The target is an antibiotic biosynthesis monooxygenase from Labrenzia sp. OB1, and the sequence here may be just one domain of the protein. The site spans a helical surface, neighbouring strands and a loop, which a 72-residue minibinder meets mainly through its first two helices. Nothing here rests on measurement: every structure and every effect is computed.

The target's sequence is: MPSSLFIFAEIKPKPEHFKDAQKAIIGILDQTRAESGCRSFKLFEAPDQDTLYLFEEWQDQDALDQHHAQPYTSAVFKAYEGWLAQPPHILPLHGVK

The binder starts as: NDFYLALAYELFLASGTRSSIAGATRLYAAERGITDEAEVEDVLDEMYPIFKKYSRTKSKAEVIEIAKRAFR

In silico complex, binder last:
Amino acid sequence: MPSSLFIFAEIKPKPEHFKDAQKAIIGILDQTRAESGCRSFKLFEAPDQDTLYLFEEWQDQDALDQHHAQPYTSAVFKAYEGWLAQPPHILPLHGVK
Amino acid sequence: NDFYLALAYELFLASGTRSSIAGATRLYAAERGITDEAEVEDVLDEMYPIFKKYSRTKSKAEVIEIAKRAFR
């Protein structure tokens, strides 16, 4: 019985790079959602447009690890080095039984 | 700068696996001029145990500092 692994990620770009950071995630939405282990991958923005949020659901740990290993995910992380003062905060979650 | 090291640790906290931090570790190594695959694997083999050893007892900032000193 596979239990989903959930991710809540908080991304705080420098103000002048908010749209850049947003566009980078938009650019990988289709590829990410097509990964066989991806059950959900949703991007949100704070109303003040200072923070991006991802809510993700993955089949299991291996699915999440494979996503983090993708070239397009690595490209986002590389771009984010110039756009964020700190890396994304990544919070792993489990469903409450 | 500490971005890729801190990213690797965020990925470790999310997943806990060696494979989960491999991409960020490669980026960290490349920033330091290490692109040979065997050398990148050596960096990963040093970084992962540090994260694993200290993640339950040290703050994020402390783990990052410990790792920075190991790769000085």
């Amino acid at each position: 019985m596979p239990s989903s692994l959930f991710i809540f990620a908080e991304i705080k770009p420098k103000p002048e790079h908010f749209k850049d950071a947003q566009k980078a995630i938009i650019g990988i939405l289709d590829q990410t959602r097509a990964e066989s282990g991806c059950r959900s991958f949703k991007l949100f923005e704070a109303p003040d447009q200072d923070t991006l949020y991802l809510f993700e659901e993955w089949q299991d740990q291996d699915a999440l690890d494979q996503h983090h290993a993708q070239p397009y995910t690595s490209a986002v992380f590389k771009a984010y080095e110039g756009w964020l003062a700190q890396p994304p905060h990544i919070l792993p979650l489990h469903g409450v039984k | 700068n500490d971005f890729y090291l801190a990213l690797a640790y965020e990925l470790f906290l999310a997943s806990g696996t060696r494979s989960s931090i491999a991409g960020a570790t490669r980026l960290y190594a490349a920033e330091r001029g290490i692109t040979d695959e065997a050398e990148v694997e050596d960096v990963l083999d040093e970084m992962y145990p540090i994260f694993k050893k200290y993640s339950r007892t040290k703050s994020k900032a402390e783990v990052i500092e410990i790792a920075k000193r190991a790769f000085r």

Each mutant is built on the template, the best design so far, and compared with it.

What happens with T17->Y and L27->D? Predicted affinity falls sharply. In the template, loop residue T17 hydrogen-bonds to target D65, and L27 in helix 2 rests against target K78. The mutant cannot be placed reliably, so it is unclear whether the bulky ring or the new charge is responsible.

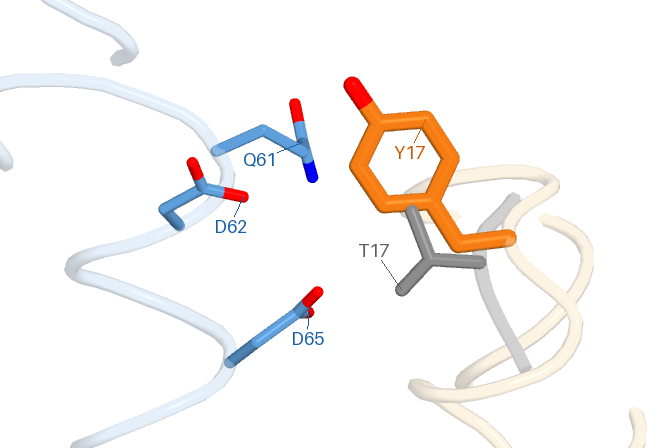
T17->Y near target Q61, D62 and D65, with the old side chain gray, the new one orange and target residues blue. Dashes in these pictures mark polar contacts in a single prediction; the text goes by what most predictions agree on, which may be fewer bonds.

How do N1->S and L11->W fare? They bring a predicted gain, and this mutant becomes the template. At the binder's tip, serine keeps asparagine's hydrogen bond to target E81. In helix 1, tryptophan retains leucine's contacts with target H68 and I90, gives up F77, and reaches I7 and L64. The larger ring probably fills this mostly nonpolar patch better, enough to offset lost hydrogen bonds from binder E10 to target H89 and from binder S15 and T17 to target D65.

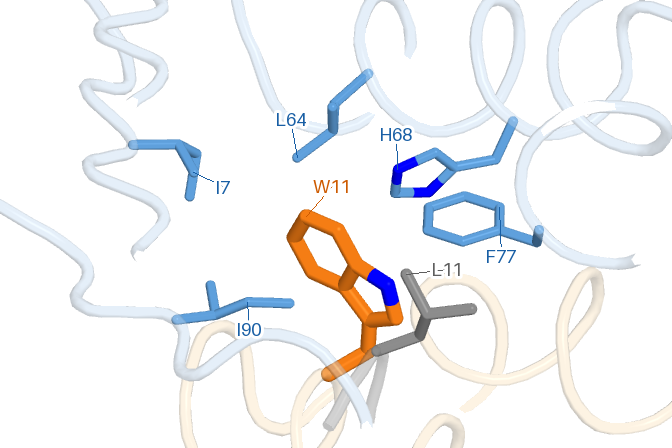
L11->W among target I7, L64, H68, F77 and I90.

What about F3->H with L27->M? The pair is predicted to be strongly deleterious. F3 in helix 1 normally nestles among target Y80, E81, L84, Q86 and P87, while L27 now leans on target F77. No dependable binding mode emerges, perhaps because histidine is too polar for the phenylalanine's place.

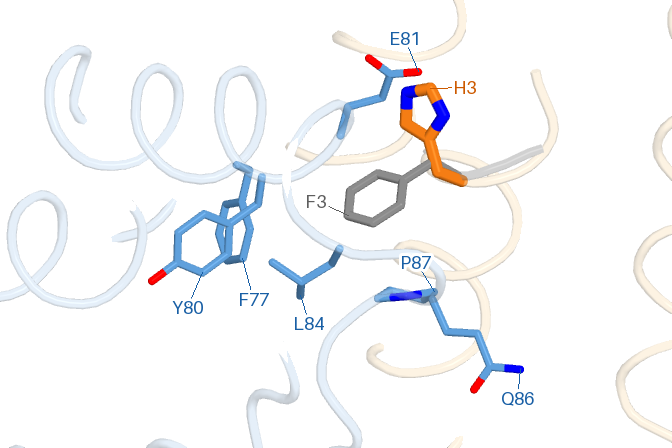
F3->H, overlaid on the template's pose, with target F77, Y80, E81, L84, Q86 and P87.

Suppose we make W11->F and A14->M? This is expected to reduce affinity. Binder F11 touches target H68, F77 and I90, as leucine did, but misses I7 and L64. Methionine, a turn along helix 1, picks those two up while keeping alanine's contacts with target I90 and P92. However, binder F3 loses target L84, and binder Y4 its hydrogen bond to the backbone of target K78. Sharing the patch between two side chains may seat the helix less well.

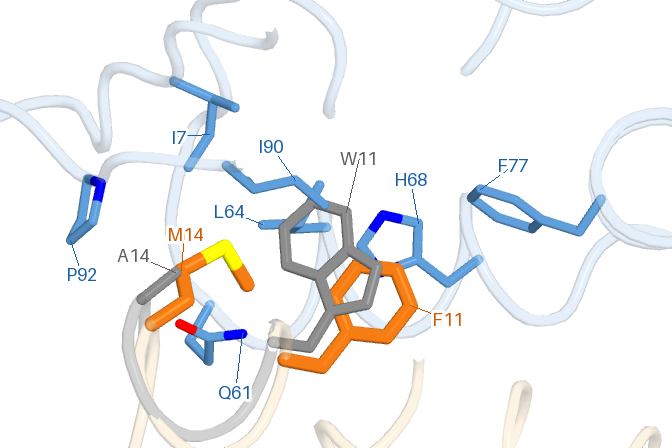
W11->F and A14->M with target I7, Q61, L64, H68, F77, I90 and P92.

What follows from E10->Q and S20->Y? A large predicted loss. E10 in helix 1 lies against target P87 and hydrogen-bonds to the backbone of target I90, while S20 in helix 2 only grazes target Q61, D65 and H68. Tyrosine might crowd that gap, but the mutant has no trustworthy pose to show it.

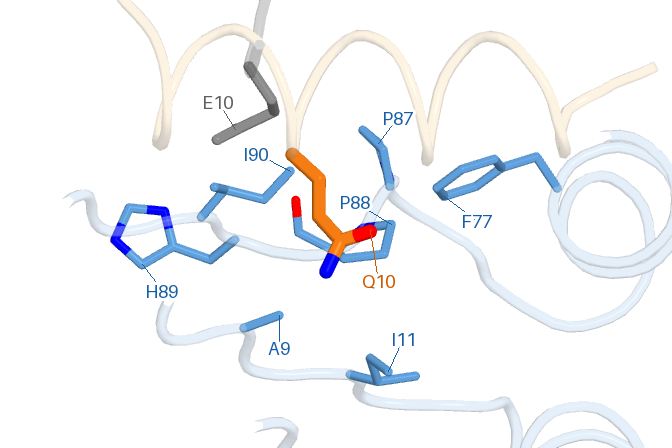
E10->Q, overlaid on the template's pose, near target P87, P88, H89 and I90.

And if we try Y4->A and S20->A? The mutant is expected to be a much weaker binder, and its position on the target is uncertain. Y4 in helix 1 covers target K78 and E81, besides bonding to the backbone of K78. A methyl group could do little of this, which seems a likelier cause than the change at the lightly engaged S20.

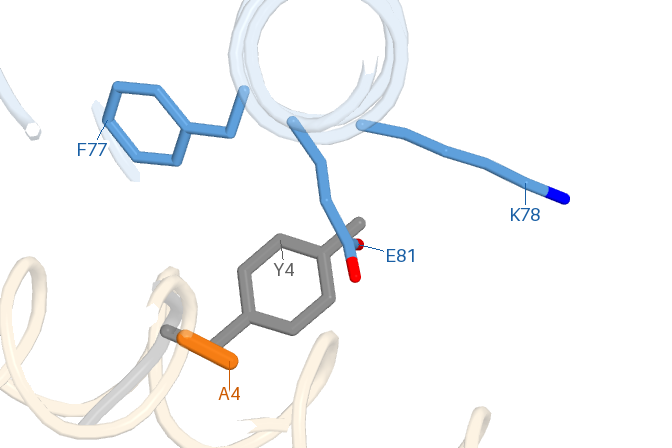
Y4->A beside target F77, K78 and E81.

What do A6->I and S19->D do? Predicted affinity falls steeply. Isoleucine in helix 1 touches target P87 just as alanine did. In helix 2, however, a serine that hydrogen-bonded to target D65 becomes a negative charge right beside that acid, and binder W11 loses target L64. Repulsion between the carboxylates is the natural inference.

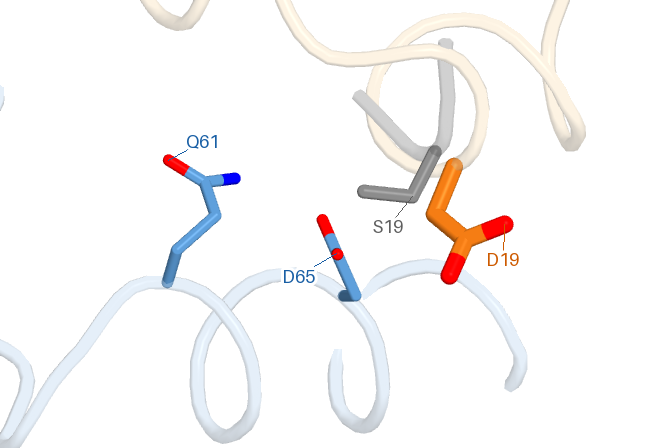
S19->D beside target Q61 and D65.

How does the trio F3->M, A14->G and S20->N behave? It gives a severe predicted loss and no reliable pose. Methionine removes the ring that sat between target Y80 and P87, glycine removes the methyl facing target I90 and P92, and asparagine enlarges a marginal contact. Glycine also tends to loosen helices, so several causes are plausible.

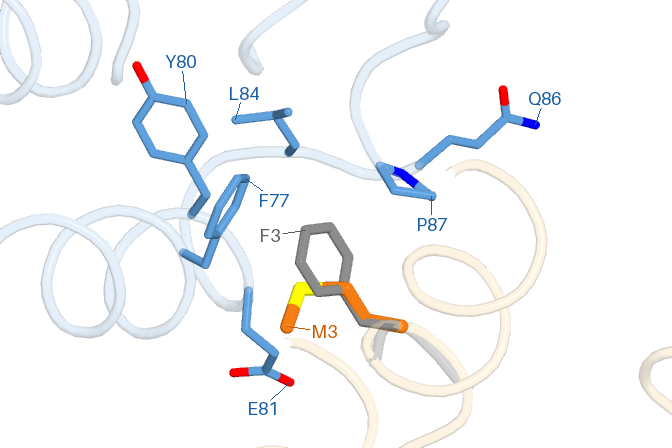
F3->M, overlaid on the template's pose, with target F77, Y80, E81, L84, Q86 and P87.

What comes of E10->R and A14->S? They are expected to reduce affinity greatly. Arginine trades glutamate's bond to the backbone of target I90 for hydrogen bonds to target Q86 and the backbone of P87 and P88. Serine keeps target P92 but loses I90. Meanwhile binder F3 leaves target L84, and binder Y4 loses its backbone partner at target K78. The new polar contacts apparently do not make up for these losses.

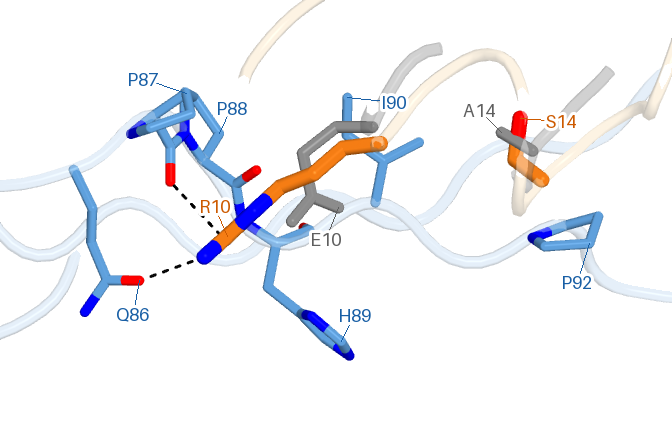
E10->R and A14->S along target Q86 to I90 and P92.

Where do F3->R and Y4->Q take us? Predicted affinity falls a long way, and no convincing complex forms. Two adjacent rings, which together covered target K78, Y80, E81, L84, Q86 and P87, become flexible polar chains. Those probably bury this surface poorly, even with the acidic target E81 near the arginine.

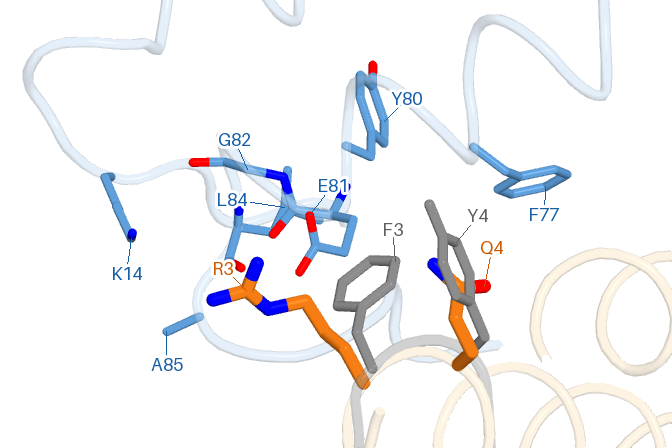
F3->R and Y4->Q, overlaid on the template's pose, near target F77, Y80, E81 and L84.

What of F3->D with E31->D? This is predicted to be highly deleterious. Of phenylalanine's five target partners, aspartate keeps only P87. In helix 2, E31 sat near the like-charged target E81, whereas D31 makes no lasting contact. The binder shifts, and its S1 and Y4 lose their hydrogen bonds to the target, suggesting that the ring at position 3 anchors this end.

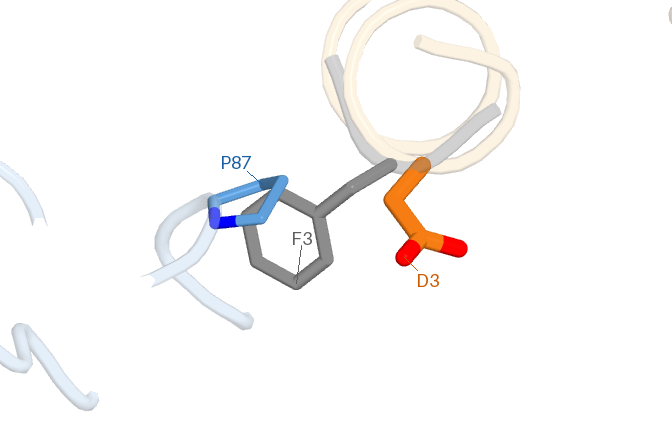
F3->D beside target P87, with the old binder overlaid on the new pose.

How does S15->L do alongside E31->D? The pair is expected to enhance affinity and becomes the template. At the end of helix 1, a hydrogen bond to target Q61 gives way to leucine's contact with target I7, while D31 stays near target E81. Binder Y4 and E10 swap their backbone partners for hydrogen bonds to target E81 and H89, respectively. Extending the nonpolar contact beside binder W11 is the likeliest benefit, though neither replacement is tested alone.

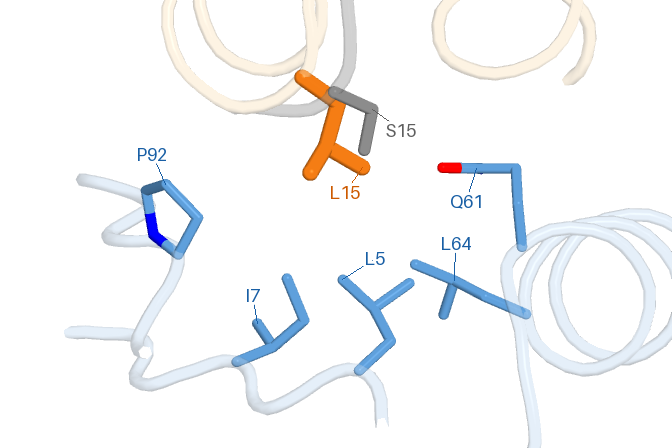
S15->L among target L5, I7, Q61, L64 and P92.

What happens when Y4->L, A6->R and S19->G come together? Predicted affinity rises, and all three enter the template. Leucine still lies against target E81, but without tyrosine's hydrogen bond or its contact with target K78. Arginine keeps alanine's contact with target P87, and glycine gives up serine's bond to target D65. These local changes hardly explain the result. Elsewhere, binder W11 exchanges target L64 for F77, and binder L27 gains target S74 and F77, so the helices may settle more snugly.

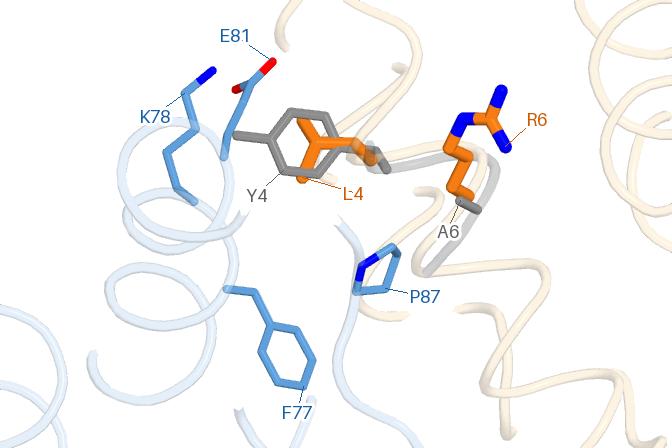
Y4->L and A6->R with target F77, K78, E81 and P87.

What should we expect from L4->P, L7->K and W11->A? A far weaker binder is predicted, with no settled pose. Proline tends to disturb a helix, lysine puts a charge where L7 met target F77 and P87, and alanine removes the ring spanning target I7, H68, F77 and I90. Any of these could undermine helix 1's binding face.

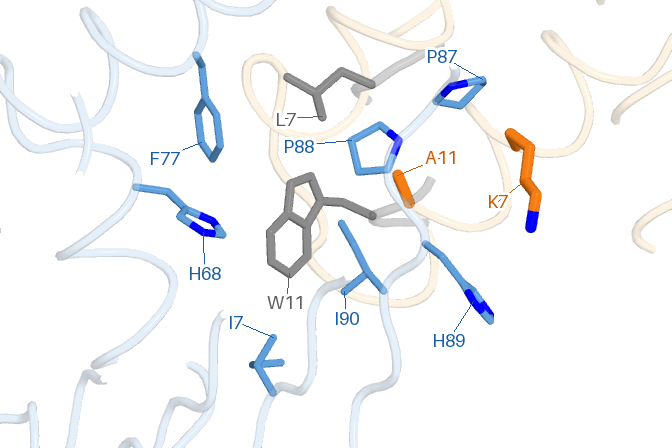
W11->A and L7->K near target I7, H68, F77, P87 and I90.

And F3->R, G19->A and D31->K? They produce a large predicted loss and cannot be positioned with confidence. The F3 ring is gone, a methyl is added near target D65, and D31, which now forms a salt bridge with target K78, reverses its charge. Lysine might suit the nearby target E81 but repel K78, and the three effects cannot be separated.

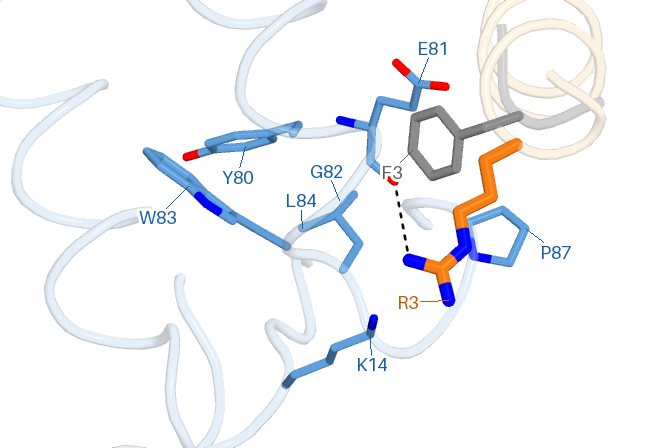
F3->R near target Y80, E81, L84 and P87.

What results from E10->K and A14->R? Predicted affinity falls markedly, and the binding mode is undefined. E10 rested on target P87, and A14 on target I90 and P92. That nonpolar stretch probably suits long positive side chains poorly.

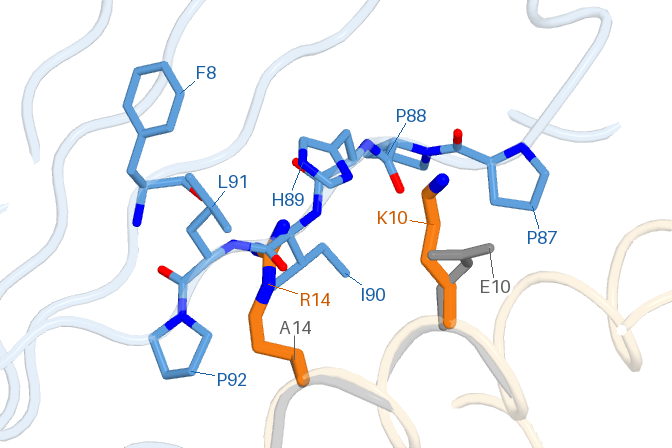
A14->R and E10->K, overlaid on the template's pose, along target P87 to P92.

The best design therefore carries N1->S, Y4->L, A6->R, L11->W, S15->L, S19->G and E31->D. It has a confidently modelled interface and is expected to be a much stronger binder than the starting design.

Its sequence is: SDFLLRLAYEWFLALGTRGSIAGATRLYAADRGITDEAEVEDVLDEMYPIFKKYSRTKSKAEVIEIAKRAFR

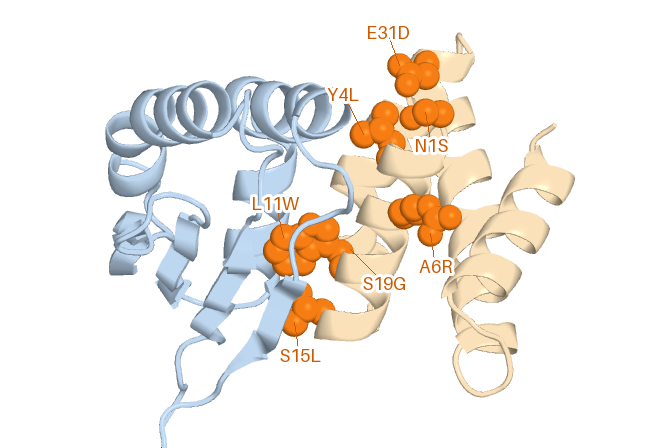
The final complex, with the target pale blue, the binder pale orange and the changed side chains as orange spheres.

What, then, does this target want? Since replacements always came in groups, the advice for any one position is an inference. The predictions favor a largely nonpolar face on helix 1: phenylalanine at binder position 3 against target Y80, L84 and P87; leucine at 7 against target F77 and P87; tryptophan at 11 across target I7, H68, F77 and I90; and a small alanine at 14 with leucine at 15 over the target's strands. Leucine also serves at binder positions 4 and 27, against the target's helical surface. Around the rim, the favored design keeps glutamate at 10, serine at 1 bonding to target E81, and aspartate at 31 pairing with target K78.

The predictions argue against replacing binder F3, shrinking W11, adding charge at 7 or 14, putting a positive residue at 10, or placing an acid beside target D65. Hydrogen bonds at the rim appear more expendable than nonpolar packing, since every predicted gain gives up at least one.